Student: The target is a bacterial ribosomal subunit interface protein: MHLSIFTKKLTDIEKDLLETYLKTKTPRLEKFLTEFDEDAVKLQVIAEKFINKNAYKVEMILEIPKIGNKPLCASEDSRDLQKAVDLAKDKLVEQIKKGMDLLHHQNQRAT

The starting minibinder is: DEEPLSFFEARRGDNSIIIDKPEGMSVEEAIREAERTIRRMARRHGEPDPEELIREIKRVIRREMAQ

Backbone model:
Amino acid sequence: MHLSIFTKKLTDIEKDLLETYLKTKTPRLEKFLTEFDEDAVKLQVIAEKFINKNAYKVEMILEIPKIGNKPLCASEDSRDLQKAVDLAKDKLVEQIKKGMDLLHHQNQRAT
Amino acid sequence: DEEPLSFFEARRGDNSIIIDKPEGMSVEEAIREAERTIRRMARRHGEPDPEELIREIKRVIRREMAQ
Repeated sequence: MHLSIFTKKLTDIEKDLLETYLKTKTPRLEKFLTEFDEDAVKLQVIAEKFINKNAYKVEMILEIPKIGNKPLCASEDSRDLQKAVDLAKDKLVEQIKKGMDLLHHQNQRAT
Repeated sequence: DEEPLSFFEARRGDNSIIIDKPEGMSVEEAIREAERTIRRMARRHGEPDPEELIREIKRVIRREMAQ
């Protein structure tokens, strides 16, 4: 899984926190993606701070081969950066499970 | 300290891009993937001008992978 992080208005401390926290969380995503080529799976994380609301928005965009022609997307807001990451990751995991179920049902019909 | 960086990083204004270093990828492949990534993120977030960020990440990749 290749990780890319785009940040907007995060301080250097917040960027370091985000990078470190994401590295601890990506193994949980990879558990559901073991049947795919590691180099073909791409995770993009976008984190924006809304200073006037004192809040963060985290969006996760996951490209998986063979699961539709669109990436899976999840987005969450929180006043806590790590919580926004956790919430977005949980949504993304549910979409991964749904996409894998659909893919496997299609393959059963073909064989 | 000689620990290699695990990421390529570039900044433009309030924006930063941080990209995992790809294993087994050529310099030109790494640049193409970084450029593709930045343009997708710019489109999704309505950023009007990704070109300076792209120039910065290309410079970083060429420097870091040229050893």

All structures and binding effects here are computed predictions, not measurements.

The first candidate is R40L. The binder's Arg40, in helix 1, hydrogen-bonds to target Gln44 and forms a salt bridge with Glu63. Which is predicted to bind more strongly, this or the starting parent?

Tutor: They look equivalent, so the parent stays. Leucine only grazes target Gln44 and Ile61, suggesting that the arginine's polar contacts add little net benefit.

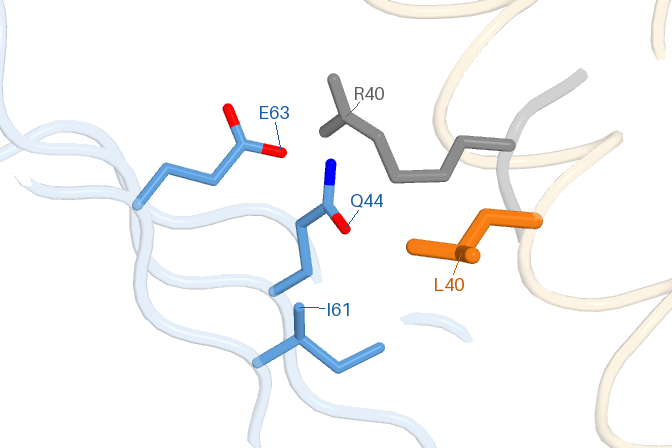
R40L beside target Gln44, Ile61 and Glu63, with the old side chain gray, the new one orange and target residues blue. Each close-up shows one of several predicted models, with close polar atoms joined by dashes; only those that persist from model to model count as bonds in the text.

Student: The binder's loop residue Asp14 rests against target Lys9, and their backbones hydrogen-bond. Does D14S retain less affinity than the parent?

Tutor: Yes, it is predicted to retain less. Serine keeps both contacts, so they don't explain the drop. Perhaps aspartate's negative charge helps near the lysine.

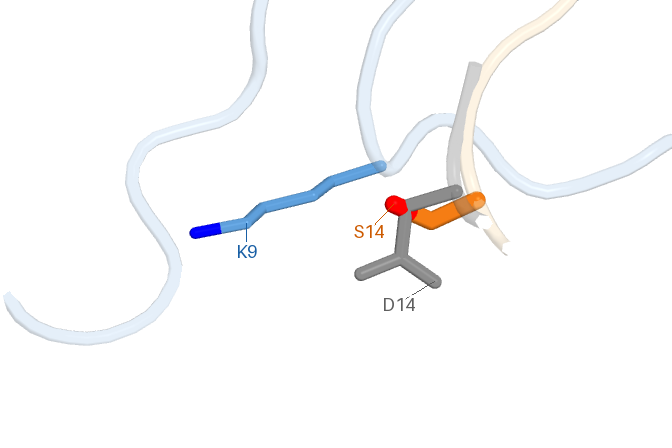
D14S beside target Lys9.

Student: Next come N15D, P22A and R40Q. Binder Asn15, in strand 2, lies against target Phe6, Pro22 brushes His2 from a loop, and Arg40 holds Gln44 and Glu63. Would this candidate be preferred?

Tutor: No, the parent is predicted to bind far better, and the candidate cannot be placed reliably. A charge beside the phenylalanine may be costly, but the three effects can't be separated.

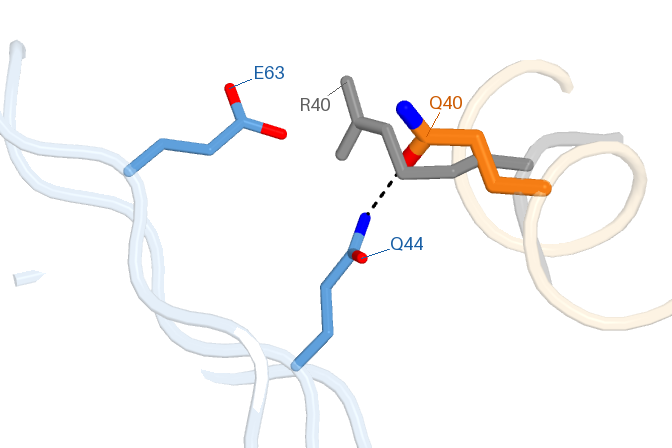
R40Q with target Gln44 and Glu63.

Student: Binder Ser16 pairs backbones with target Thr7 and hydrogen-bonds to Lys15. Ile19 grazes target Leu3 and Ser4, while Arg36 bridges to Glu63 near the like-charged Lys42. Do S16N, I19L and R36I improve affinity?

Tutor: No, predicted affinity is far poorer, with no trustworthy binding arrangement. Two mutations fall in strand 2, which pairs with the target's strand and may be sensitive, though none can be blamed individually.

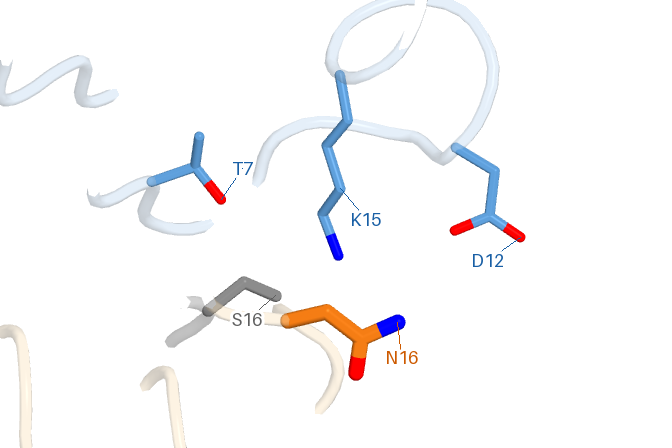
S16N with target Thr7, Asp12 and Lys15.

Student: Now E2S, S16R and I38V. Binder Glu2 and Ile38 have no lasting target contact, while Ser16 bonds to Thr7 and Lys15. Is this a worse binder?

Tutor: No, it is predicted to bind better and becomes the parent. Arg16 keeps the backbone pairing, forms a salt bridge with target Asp12, hydrogen-bonds to Leu10's backbone and lies along Lys15. Ser2 and Val38 make no steady contact, so the arginine's reach and charge are the likeliest cause, though not isolated.

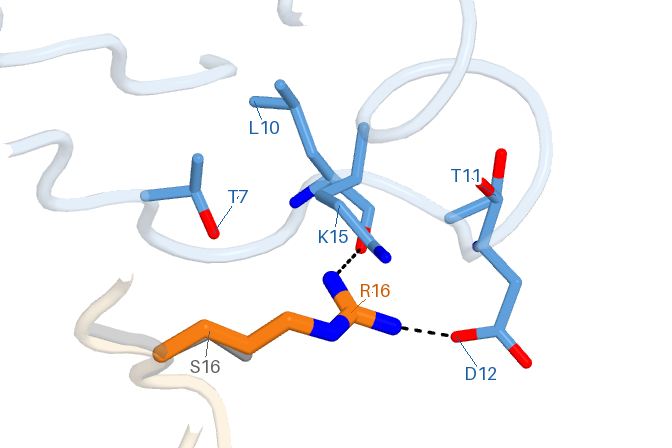
S16R with target Thr7, Leu10, Asp12 and Lys15.

Student: Rank D14S, R16L and M41L against this parent. Binder Asp14 meets target Lys9, Arg16 reaches Asp12, and Met41 in helix 1 covers Ser4, Ile5, Phe6, Gln44 and Ile46.

Tutor: The parent is predicted to bind far more strongly, and the candidate's placement is uncertain. D14S was already unfavorable alone, and leucine at 16 cannot form a salt bridge. The share due to M41L is unknown.

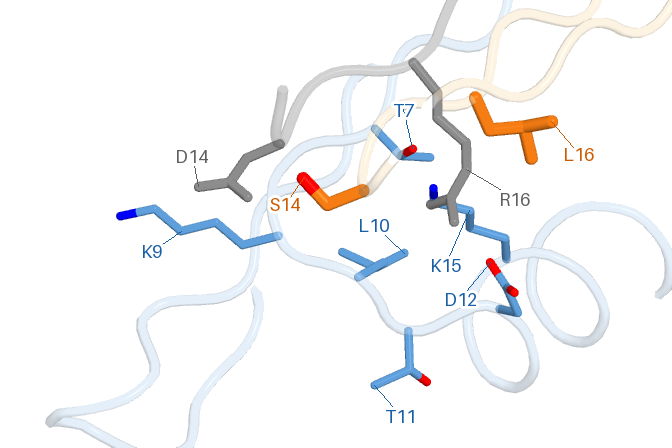
R16L and D14S with target Lys9, Leu10, Asp12 and Lys15.

Student: In the binder's helix 1, Glu33 pairs with target Lys42, while Arg36 and Arg40 both pair with Glu63. Do E33Q, R36K and R40I leave less affinity?

Tutor: No, predicted affinity is about the same, and the parent stays. Those salt bridges vanish, and Ile40 only skims target Gln44. They may be exposed enough that water competes well for the charges, and losing Arg36's repulsion with Lys42 could also compensate.

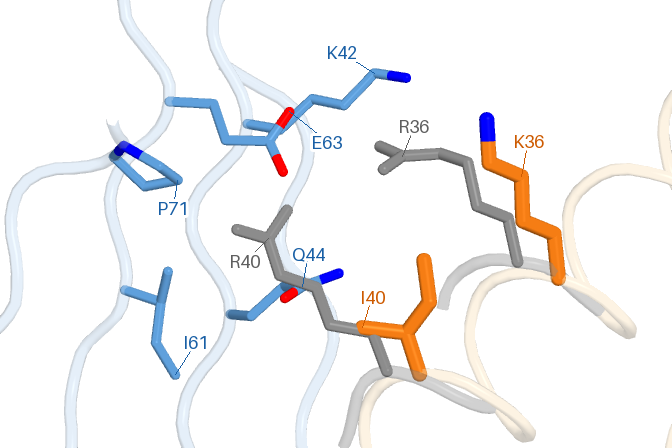
R40I and R36K with target Lys42, Gln44 and Glu63.

Student: Would N15L, I19T and M41Q be preferred? Binder Asn15 and Met41 both touch target Phe6, and Ile19 sits lightly by Leu3 and Ser4.

Tutor: No, the parent is predicted to bind far better, and no dependable complex emerges. Polar replacements at 19 and 41 might disturb hydrophobic packing, but any of the three could be responsible.

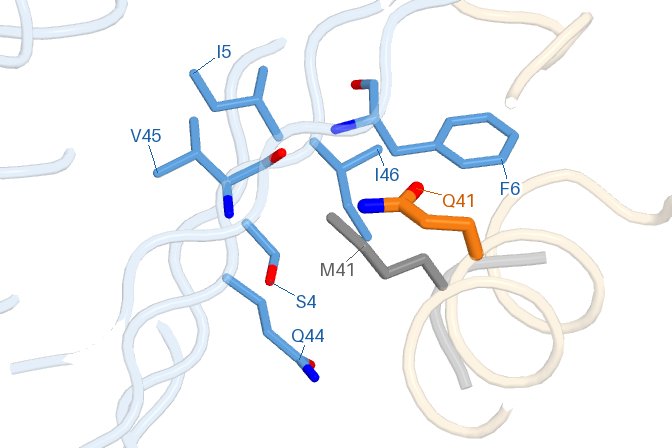
M41Q laid onto the parent's pose, with target Phe6, Gln44 and Ile46.

Student: Binder Pro22 just brushes target His2. Does P22T give better affinity?

Tutor: No, predicted affinity is about equal, so proline stays. Threonine lies against His2 and hydrogen-bonds to it, but a bond at the interface's edge may merely replace one to water.

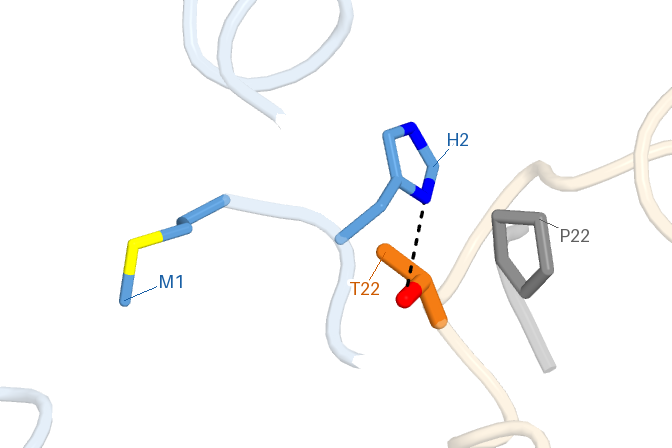
P22T beside target Met1 and His2.

Student: Binder Arg16 contacts target Thr7, Leu10, Asp12 and Lys15. Is the binder worse after R16Y?

Tutor: Yes, it is predicted to bind far worse. Tyrosine keeps the Thr7 pairing and touches Lys15, but loses Asp12 and Leu10. The salt bridge from binder Glu9 to target Lys15 also disappears. This single mutation suggests that bulk cannot replace arginine's charge and hydrogen bonding.

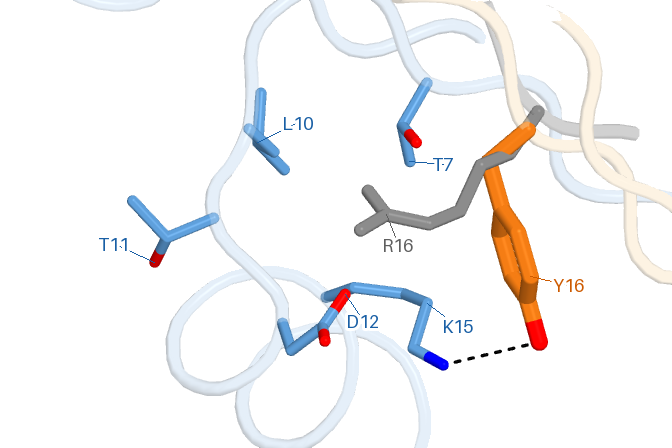
R16Y with target Thr7, Leu10, Asp12 and Lys15.

Student: Rank I19S against the parent. Binder Ile19 makes only slight contact with target Leu3 and Ser4.

Tutor: The parent is predicted to be far stronger, and the candidate finds no convincing pose. Such slight contacts don't explain that. Isoleucine favors strands and may hold strand 2 against the binder's own core, which would also fit the poor candidates carrying leucine or threonine here.

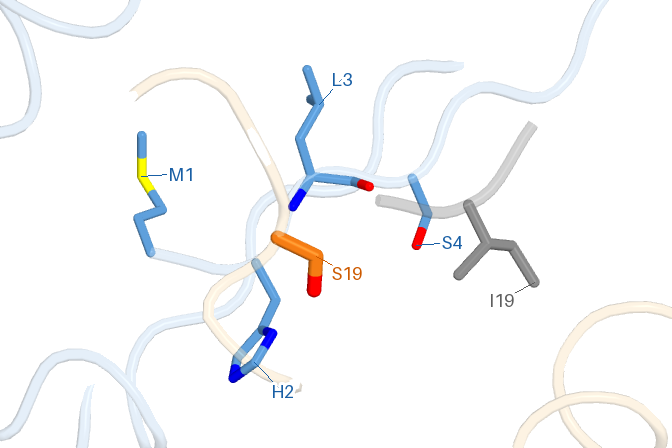
I19S laid onto the parent's pose, with target Leu3 and Ser4.

Student: Binder His45, in helix 1, touches target Phe6 and Ile46 and hydrogen-bonds to Glu48. Does H45V retain less affinity?

Tutor: No, it is predicted to hold more and becomes the parent. Valine keeps the Phe6 contact and gives up the hydrogen bond to Glu48. A compact nonpolar side chain probably suits that ring better than a histidine that must shed water.

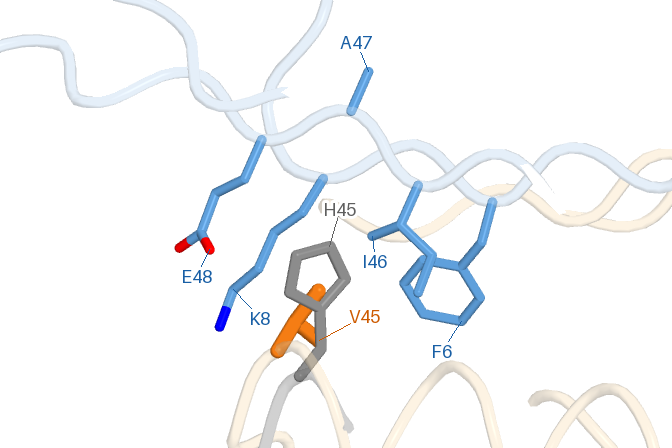
H45V with target Phe6, Ile46 and Glu48.

Student: Would R16K, T37Q and L53G be preferred? Binder Arg16 bridges to target Asp12, Thr37 grazes Ser4 and Gln44, and Leu53 in helix 2 meets Phe6.

Tutor: No, the parent is predicted to bind far better, and this candidate has no reliable placement. Lysine keeps the charge without arginine's hydrogen-bonding geometry, and glycine removes a side chain from Phe6 and may loosen the helix. Neither explanation is isolated from the other or from T37Q.

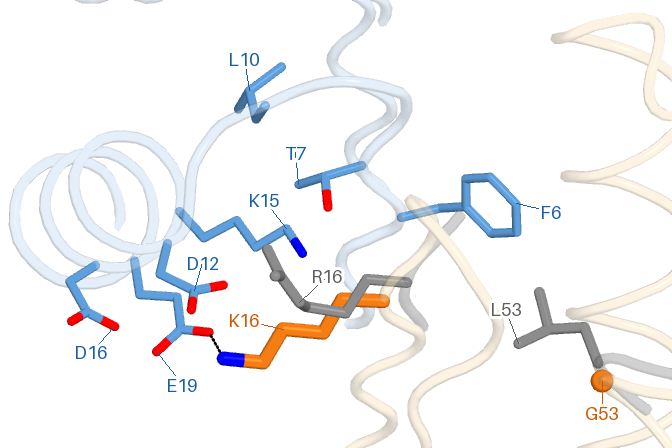
R16K and L53G with target Phe6, Asp12 and Lys15.

Student: Binder Glu3 makes no steady target contact, while Met41 spreads across the target's strands, including Phe6, Gln44 and Ile46. Do E3A and M41G improve affinity?

Tutor: Yes, predicted affinity is better, and both enter the new parent. Gly41 hardly reaches those residues, but binder Thr37 now rests against target Gln44 with a hydrogen bond involving the backbone, and Arg36 regains Glu63. Removing bulk may let helix 1 settle closer, although E3A could contribute from a distance.

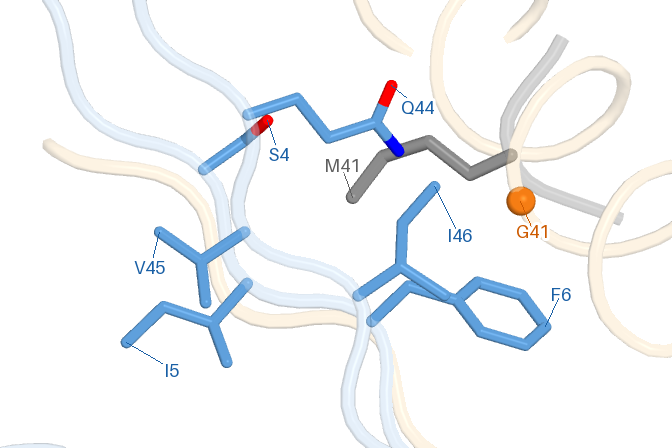
M41G with target Phe6, Gln44 and Ile46.

Student: Binder Gly41 has only faint contact with target Phe6, Gln44 and Ile46. Is the binder worse after G41V?

Tutor: Yes, it is predicted to bind worse. Valine presses against all three, but binder Thr37, Arg40 and Arg44 lose their packing with target Gln44, Ile61 and Glu59, respectively. A side chain here seems to prop the helix away.

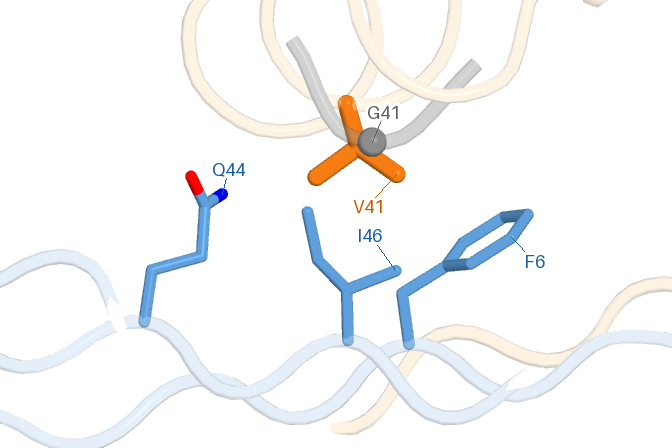
G41V with target Phe6, Gln44 and Ile46.

Student: Rank E23Q with A42F against the parent. Binder Glu23, in a loop, skims target His2, and Ala42, in helix 1, skims Phe6.

Tutor: Their predicted binding looks equivalent, so neither mutation is kept. Gln23 makes no steady contact. Phe42 meets target Phe6 and binder Glu47 gains a salt bridge with target Lys8, but binder Leu53 loses Phe6, so gains and losses may cancel.

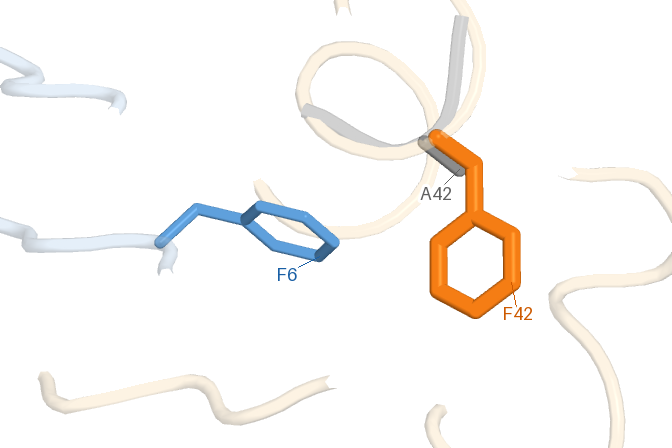
A42F beside target Phe6.

Student: Binder Asp20 pairs backbones with target Leu3 and bridges to Lys23. Val45 now contacts target Phe6, Lys8 and Glu48, and Leu53 touches Phe6. Do D20V, V45Y and L53I leave less affinity?

Tutor: Yes, far less is predicted, with no credible docked arrangement. Valine cannot pair with Lys23's charge, tyrosine may crowd a site that favored valine over histidine, and isoleucine could alter packing by Phe6. Their shares remain unknown.

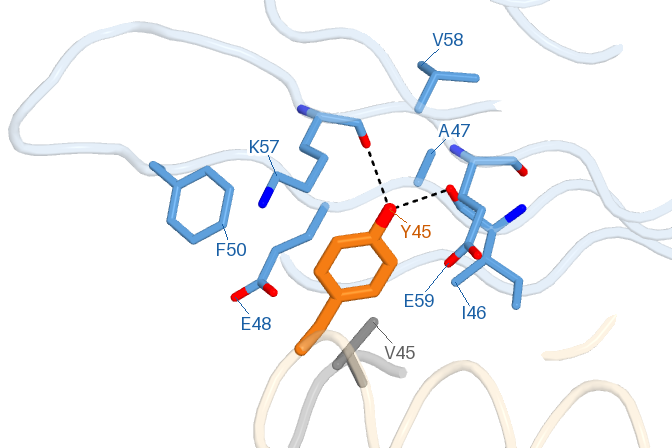
V45Y with target Ile46, Glu48, Phe50 and Glu59.

Student: Which design comes out best overall?

Tutor: The one carrying E2S, E3A, S16R, I38V, M41G and H45V. It is predicted to bind far better than the start, with a confidently modelled interface: DSAPLSFFEARRGDNRIIIDKPEGMSVEEAIREAERTVRRGARRVGEPDPEELIREIKRVIRREMAQ

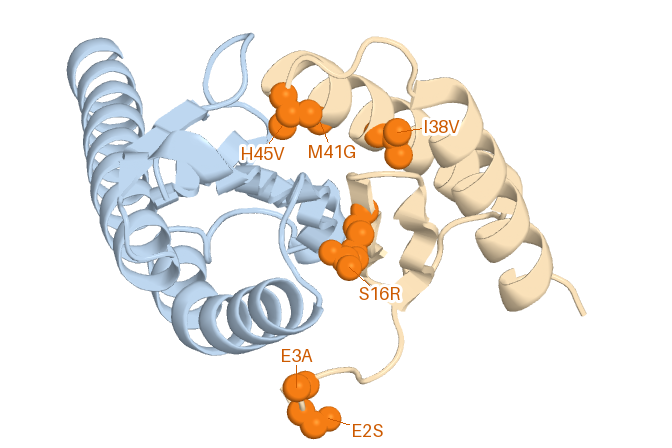
The final complex, with the target pale blue, the binder pale orange and side chains that differ from the start as orange spheres.

Student: What does this target want from a binder?

Tutor: The predictions favor a paired strand with a helix lying close beside it. Binder positions 14, 16, 18 and 20 hydrogen-bond through their backbones to target Lys9, Thr7, Ile5 and Leu3. Along that stretch, they favor aspartate at 14, arginine at 16 to reach target Asp12, and isoleucine at 19, probably for structural support.

Target Phe6 is surrounded by binder Asn15, Ile17, Val45 and Leu53. Near it, the predictions favor a compact nonpolar residue at 45 and glycine at 41. The helix's charged residues at 33, 36 and 40 appear replaceable, and added contacts at 22 or 42 bring no evident gain. Avoid trading Arg16 for an aromatic ring, putting a small polar residue at 19, or filling the space at 41.